The target is a DNA-binding protein from Actinomycetes, possibly a single domain of it.

Target sequence: MQGEHTIRLHHTGSRLHGTNDPADGESRLTLDLSVSGAIATGTWKERTAPTGYYRGAVYHGTIQLVVSPHARGMNGRWLGFGKNFIVNSGDWHLEWLEA

Starting minibinder: DELDLLLLSINGSDRDLYGRFRISFKERAEMFGYDVELLKEYYVEIDGVLYKVEVYYDHDDDETVIVIYDVETGRAVKIIVIDN

Co-folded model of the target and the binder:
């Protein structure tokens, strides 16, 4: 089952810096992206809640998204890394809330 | 609005944008590099509130993980860990 989350992205120049807002418990997701044309590329990082399932561990990886005017958002792929040299990837979709 | 978003590559903008994304327990665990396997899922209603229960096996930690969602919000309201 999927839950919904809100992210605030601050756009300055060719940069997008995102944080979850409001926070999901004390879990904090950060996106740090460079934009070139319609492509945003960079990193994601999550500092998990100390009292949550992941016990305050920090996770990070990469993400690349395309800005989609027709879909009113961004779509792309993330890479994530496990402790056993596992590299996972998956889809990521962001829908804009305010035009 | 779509033109505005396409112009993200143009310098001089200083603004906040708000977005929504959706993620499940399984997807988030995989994003963090975990290998979790869904064993069982079912719905239960308690006092008029519908919950979804998902039971996972965590291959990395050899644990059973029970995730309980409030269906209306999609929010995981409880996670129970059982050592195997």
């Amino acid at each position: 089952m999927q839950g919904e989350h809100t992210i605030r992205l601050h756009h300055t120049g060719s940069r997008l810096h995102g944080t979850n807002d409001p926070a999901d418990g004390e879990s904090r997701l950060t996106l740090d992206l460079s934009v070139s044309g319609a492509i945003a590329t960079g990193t994601w990082k999550e500092r998990t809640a100390p009292t949550g399932y992941y016990r305050g561990a920090v996770y990070h990886g990469t993400i690349q998204l395309v800005v989609s005017p027709h879909a009113r958002g961004m779509n792309g792929r993330w890479l994530g890394f496990g402790k056993n040299f596992i590299v996972n990837s998956g889809d990521w979709h962001l829908e804009w809330l305010e035009a | 609005d779509e033109l505005d978003l396409l112009l993200l590559s143009i310098n001089g903008s200083d603004r906040d944008l708000y977005g929504r994304f959706r993620i499940s327990f399984k997807e988030r665990a995989e994003m963090f590099g975990y290998d979790v396997e869904l064993l069982k899922e079912y719905y239960v209603e308690i006092d008029g509130v519908l919950y979804k229960v998902e039971v996972y096996y965590d291959h990395d930690d050899d644990e059973t993980v029970i995730v309980i969602y409030d269906v209306e919000t999609g929010r995981a309201v409880k996670i129970i860990v059982i050592d195997n």

All structures and binding outcomes here are computed predictions, and none has been measured.

## Round 1

As far as predicted binding goes, L5E+F21R is neutral, so the starting design remains the current lead. Binder position 5 has no steady contact either way. In the binder's first strand, Arg21 keeps the backbone hydrogen bond to target His5 and still touches Ile7 and Trp92, but loses phenylalanine's side-chain contacts with His5, Leu29 and Leu94.

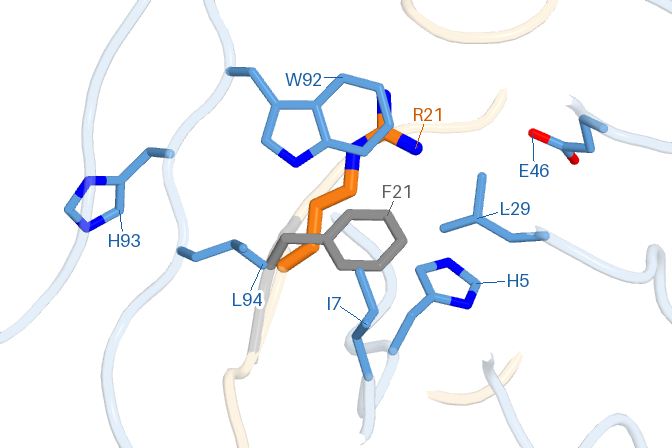
F21R near target His5, Ile7 and Trp92, with the old side chain gray, the new one orange and target residues blue. The close-ups each come from a single predicted structure, whose polar contacts are dashed; only those that persist from model to model count as bonds in the text.

## Round 2

The G19F+R28K change is predicted to help binding, and it becomes the current lead. Phe19 keeps the binder's strand pairing with target Ile7 and adds a ring against Leu9, Met74, Leu94, Glu95 and Trp96. In the binder's second helix, Lys28 retains the salt bridge to target Glu46 and trades a hydrogen bond to Ser27 for contact with Tyr54. Covering a largely hydrophobic patch plausibly helps, though neither mutation is tested alone.

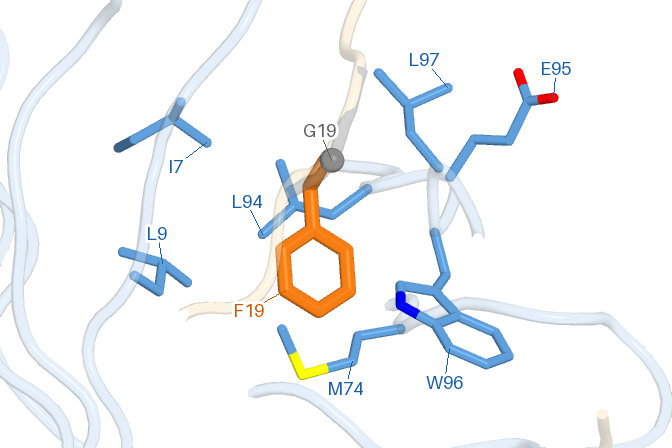
G19F with target Leu9, Met74, Leu94 and Trp96.

## Round 3

Carrying R22I+S24A, the binder is expected to bind less readily, and the pair is dropped. In the binder's first strand, Ile22 cannot make arginine's salt bridges to target Glu4 and Glu95. Both it and neighboring Ala24 lose their packing against target Gln2, so a looser hold on the target's N-terminus may be the cost.

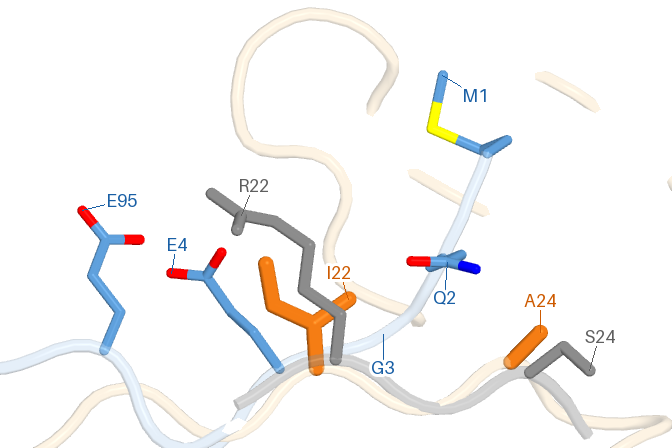
R22I+S24A with target Gln2, Glu4 and Glu95.

## Round 4

With F21E+F32V in place, the modelled binder falls far short of the current lead. Binder Glu21 gains a hydrogen bond to target Trp92 but puts a negative charge among hydrophobic residues. In the binder's second helix, Val32 still touches target Tyr54 and Tyr59 but no longer reaches Trp44 or Glu46. Either could explain the drop, and neither is kept.

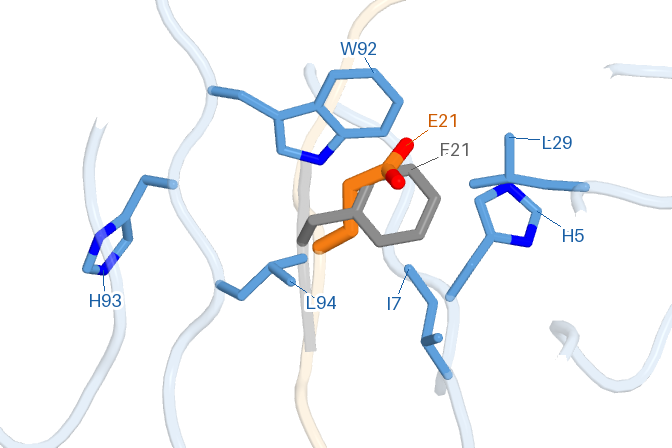
F21E with target Ile7, Trp92 and Leu94.

## Round 5

The predicted affinity of E30D+Y69F comes out even with the current lead, which stays. Binder Asp30 bonds to target Asn88 through its backbone, as glutamate does. In the binder's fourth strand, Phe69 loses a hydrogen bond to target Met1 and contact with Gly3 but still lies against Met1, suggesting the hydroxyl is dispensable.

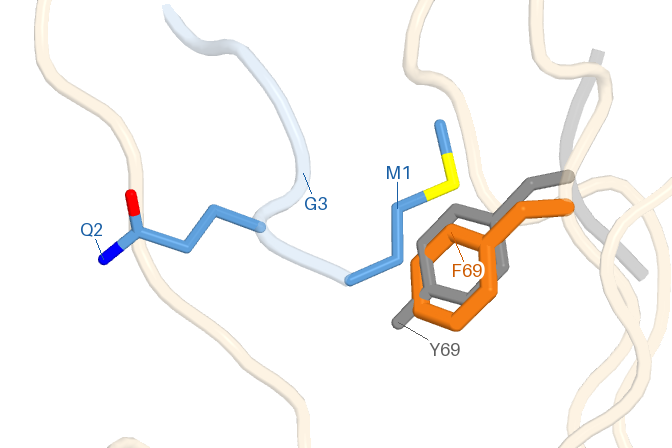
Y69F with target Met1 and Gly3.

## Round 6

For computed binding, V71L+R75K is neutral and is not adopted. The binder's longer loop residue Leu71 makes fuller contact with target Met1. Binder Lys75 preserves the salt bridge to target Asp24 while moving a hydrogen bond from the Ala23 backbone to that of Glu4. Either positive side chain seems to serve.

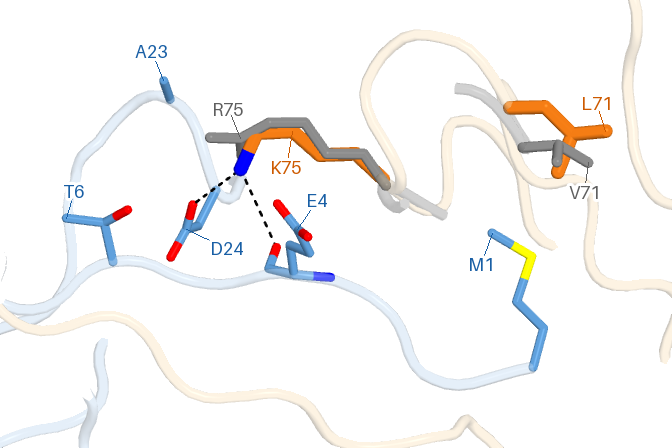
V71L+R75K with target Met1, Glu4 and Asp24.

## Round 7

The F32Y+Y69R change hurts predicted binding and is discarded. Binder Tyr32 keeps phenylalanine's contacts and adds a hydrogen bond to target Glu46, whereas binder Arg69 loses all steady contact. Losing the ring against target Met1 is a likely cause, although a penalty for burying the new hydroxyl cannot be excluded.

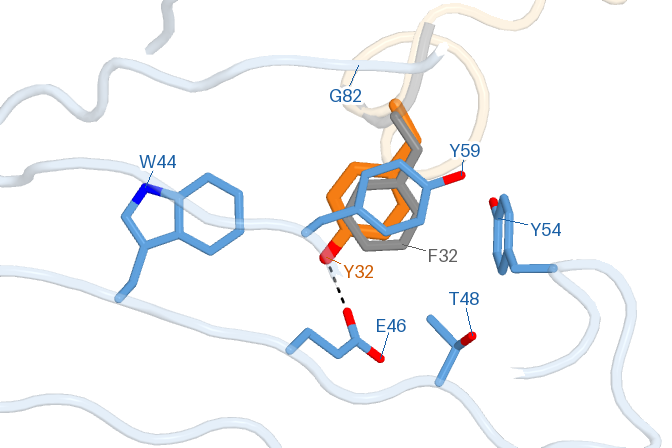
F32Y with target Trp44, Glu46, Tyr54 and Tyr59.

## Round 8

Given E54Y+T73S, the binder is predicted to bind less readily, so the current lead stands. In the binder's third strand, Tyr54 keeps the hydrogen bond to target Met1's backbone and adds packing, while binder Tyr69 loses its own bond there. The rings may compete for space. Binder loop position 73 only grazes target Glu4 either way.

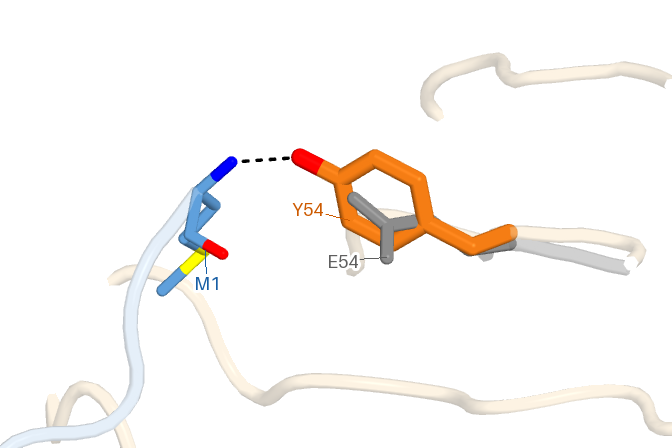
E54Y with target Met1.

## Round 9

With F21R+G74H in place, the binder is predicted to outbind the current lead and replaces it. In the binder's fifth strand, His74 keeps glycine's backbone bond to target Glu4 and adds side-chain contact with Met1 and Glu4. Binder Arg21 touches target Ile7, Trp92 and Leu94 but gives up side-chain contact with His5 and Leu29. F21R brings no gain in round 1, which points toward His74, though the backgrounds differ.

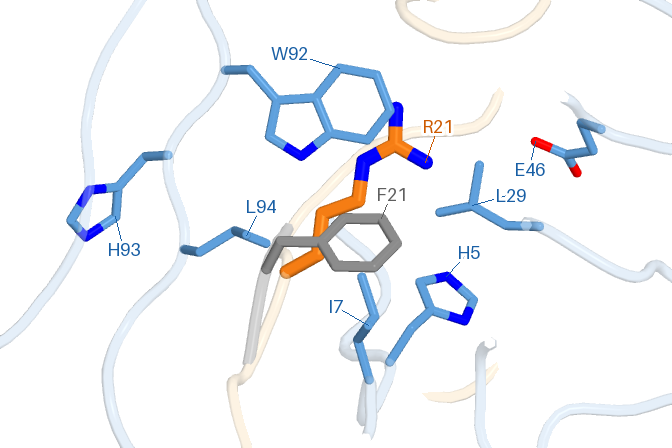
F21R with target Ile7, Trp92 and Leu94.

## Round 10

The computed affinity of D1E+F19I comes out behind, and the pair is dropped. At the binder's N-terminus, Glu1 gains a salt bridge to target Arg72. Binder Ile19 keeps most of phenylalanine's contacts but misses target Met74, so the smaller, branched side chain probably fills this patch less well.

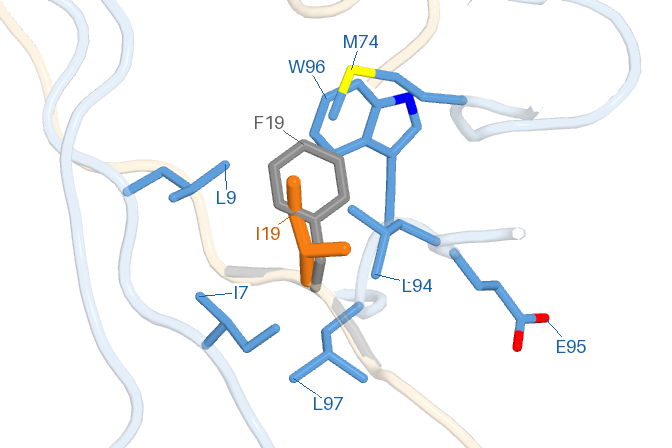
F19I with target Leu9, Met74 and Trp96.

## Round 11

In terms of predicted binding, R22N+Y69W is neutral, leaving the current lead unchanged. Binder Asn22 forfeits the salt bridges to target Glu4 and Glu95, while binder Trp69 loses its hydrogen bond but spreads over target Met1 and Gly3. Either the larger ring compensates or those bridges matter less than round 3 suggests.

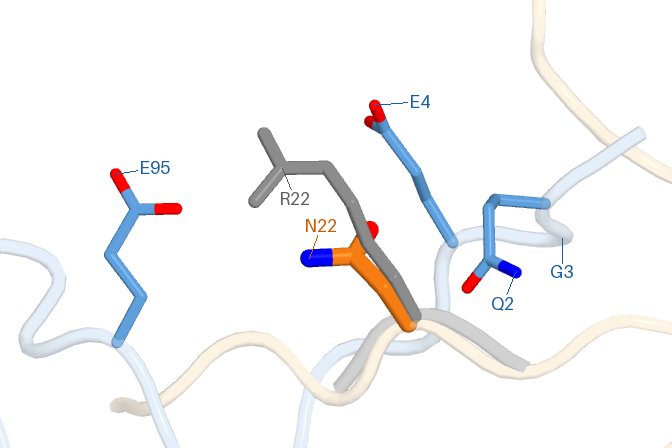
R22N with target Gln2, Glu4 and Glu95.

## Round 12

The A29V+M31W change is predicted to hurt binding severely and is not kept. In the binder's second helix, Val29 exchanges a backbone hydrogen bond to target Tyr54 for packing with Tyr53 and Tyr54. Binder Trp31 retains target Trp78 but loses Trp44 and Trp92. Flexible methionine may fit among these rings where a rigid indole cannot, though valine could also disturb the helix.

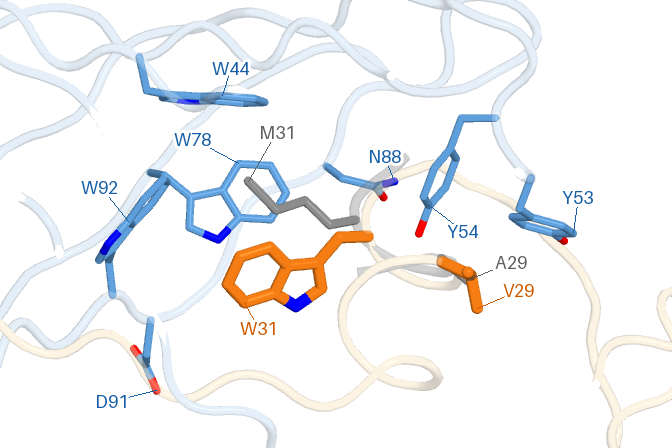
A29V+M31W with target Trp44, Tyr54, Trp78 and Trp92.

## Round 13

Bearing E2H+G33E, the binder is expected to bind as before, and the current lead stays. In the binder's first helix, His2 loses contact with target Pro69. The binder's loop residue Glu33 gains hydrogen bonds to the target backbone at Gly82, Lys83 and Asn84, perhaps offset by the cost of stripping water from its charge.

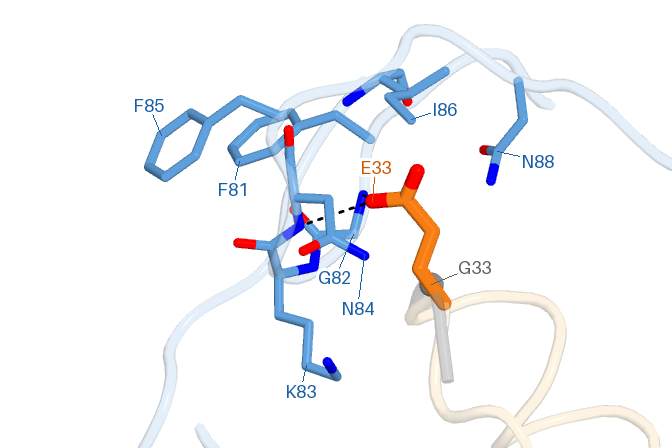
G33E with target Gly82, Lys83 and Asn84.

## Round 14

With F19W+V71M in place, the modelled binder matches the current lead without replacing it. Binder Trp19 keeps all of phenylalanine's contacts, including target Met74, and adds Gly73, so the patch seems to accept either ring. Binder Met71 rests against target Met1 as valine does.

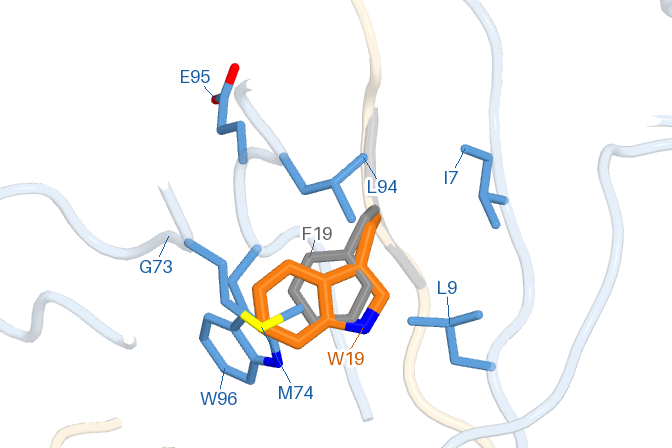
F19W with target Gly73, Met74 and Trp96.

## Round 15

The predicted affinity of E2L+E54W comes out behind, so it is set aside. Binder Leu2 loses target Pro69, and binder Trp54 trades the hydrogen bond to target Met1 for contact with Gln2, which binder Arg22 and Glu27 no longer engage. Together with round 8, this suggests that rings at position 54 disturb neighboring contacts.

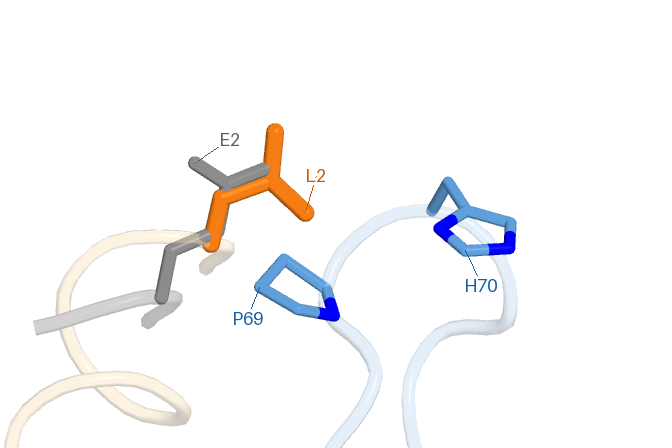
E2L with target Pro69 and His70.

## Round 16

As far as modelled binding goes, K52Y+H74R is neutral and is not carried forward. In the binder's third strand, Tyr52 touches target Met1 as lysine does. Binder Arg74 gives up Met1 for a salt bridge to target Glu4 and a hydrogen bond to the Gln2 backbone, apparently a fair exchange.

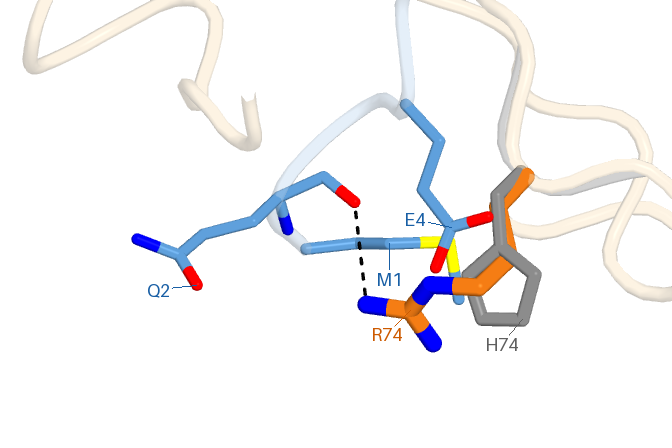
H74R with target Met1, Gln2 and Glu4.

## Round 17

The S9F+F32L change is neutral for predicted binding, and the current lead holds. In the binder's first helix, Phe9 reaches target Leu16, Val35, Val67 and Met74, while nearby binder leucines lose Pro69. Binder Leu32 loses target Glu46 but, unlike valine in round 4, keeps Trp44. Leucine may suffice, or Phe9 may mask a loss.

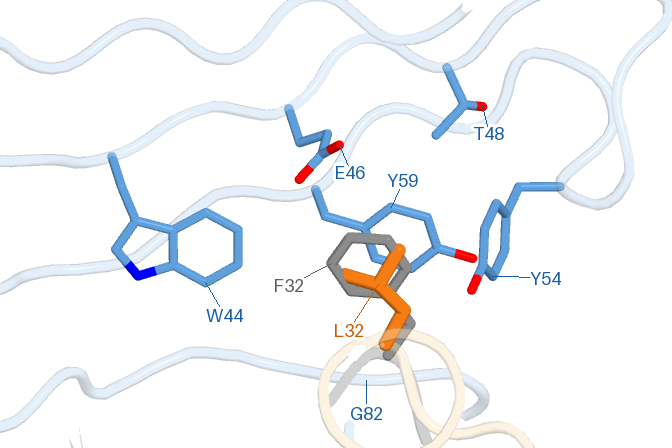
F32L with target Trp44, Tyr54 and Tyr59.

## Round 18

With L7I+E30R, the binder is predicted to bind as before, so neither is adopted. Position 7 in the binder's first helix only brushes target His11 either way. Binder Arg30 keeps the backbone bond to target Asn88 and adds a hydrogen bond to Ser89. As in round 5, the side chain here seems to matter little.

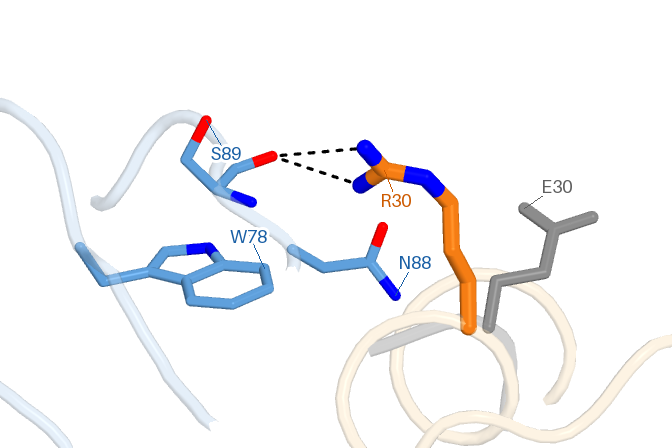
E30R with target Asn88 and Ser89.

## Round 19

With Y18M+K28V in place, the binder is predicted to underperform the current lead, and the pair is dropped. In the binder's first strand, Met18 keeps target Arg8 and adds packing with Thr6 and Leu97. Binder Val28 loses the salt bridge to target Glu46 that both arginine and lysine make, a plausible reason for the decline.

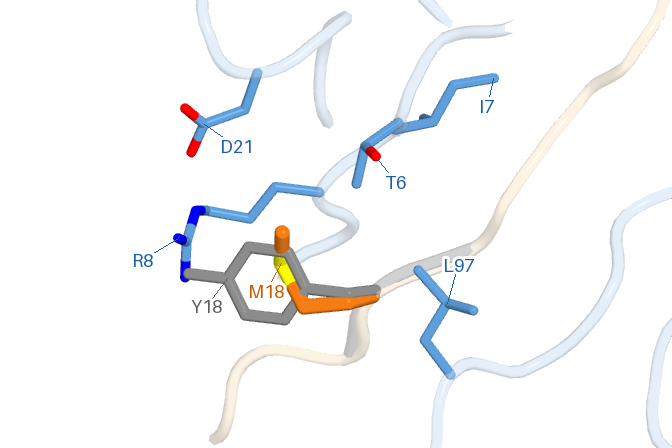
Y18M with target Thr6, Arg8 and Leu97.

## The resulting design

The best design comes from round 9 and carries G19F+F21R+R28K+G74H. It is predicted to bind far better than the starting design, with a confidently modelled interface.

Final sequence: DELDLLLLSINGSDRDLYFRRRISFKEKAEMFGYDVELLKEYYVEIDGVLYKVEVYYDHDDDETVIVIYDVETHRAVKIIVIDN

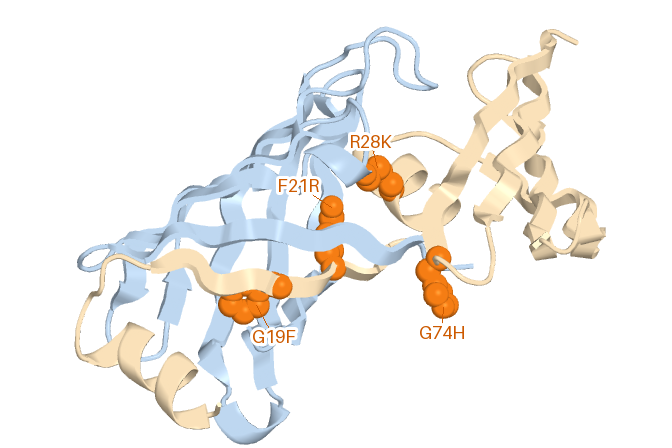
The whole final complex, with the target pale blue, the binder pale orange and side chains that differ from the start as orange spheres.

## What the target wants

The predictions favor a binder strand, residues 15 to 23, paired with the target's N-terminal strand, with an aromatic ring at position 19 reaching target Met74 and Trp96. Binder position 21 accepts phenylalanine or arginine. In the binder's second helix, they favor a positive residue at 28 facing target Glu46, methionine at 31 among the target's tryptophans, and phenylalanine or perhaps leucine at 32 reaching Trp44. Around target Met1 and Glu4, they favor an aromatic at binder position 69, glutamate at 54, and histidine or arginine at 74.

The predictions disfavor binder variants with isoleucine at 19, glutamate at 21, valine at 28, 29 or 32, tryptophan at 31, rings at 54 or arginine at 69, as well as R22I+S24A. Because mutations come in pairs, each individual preference remains an inference.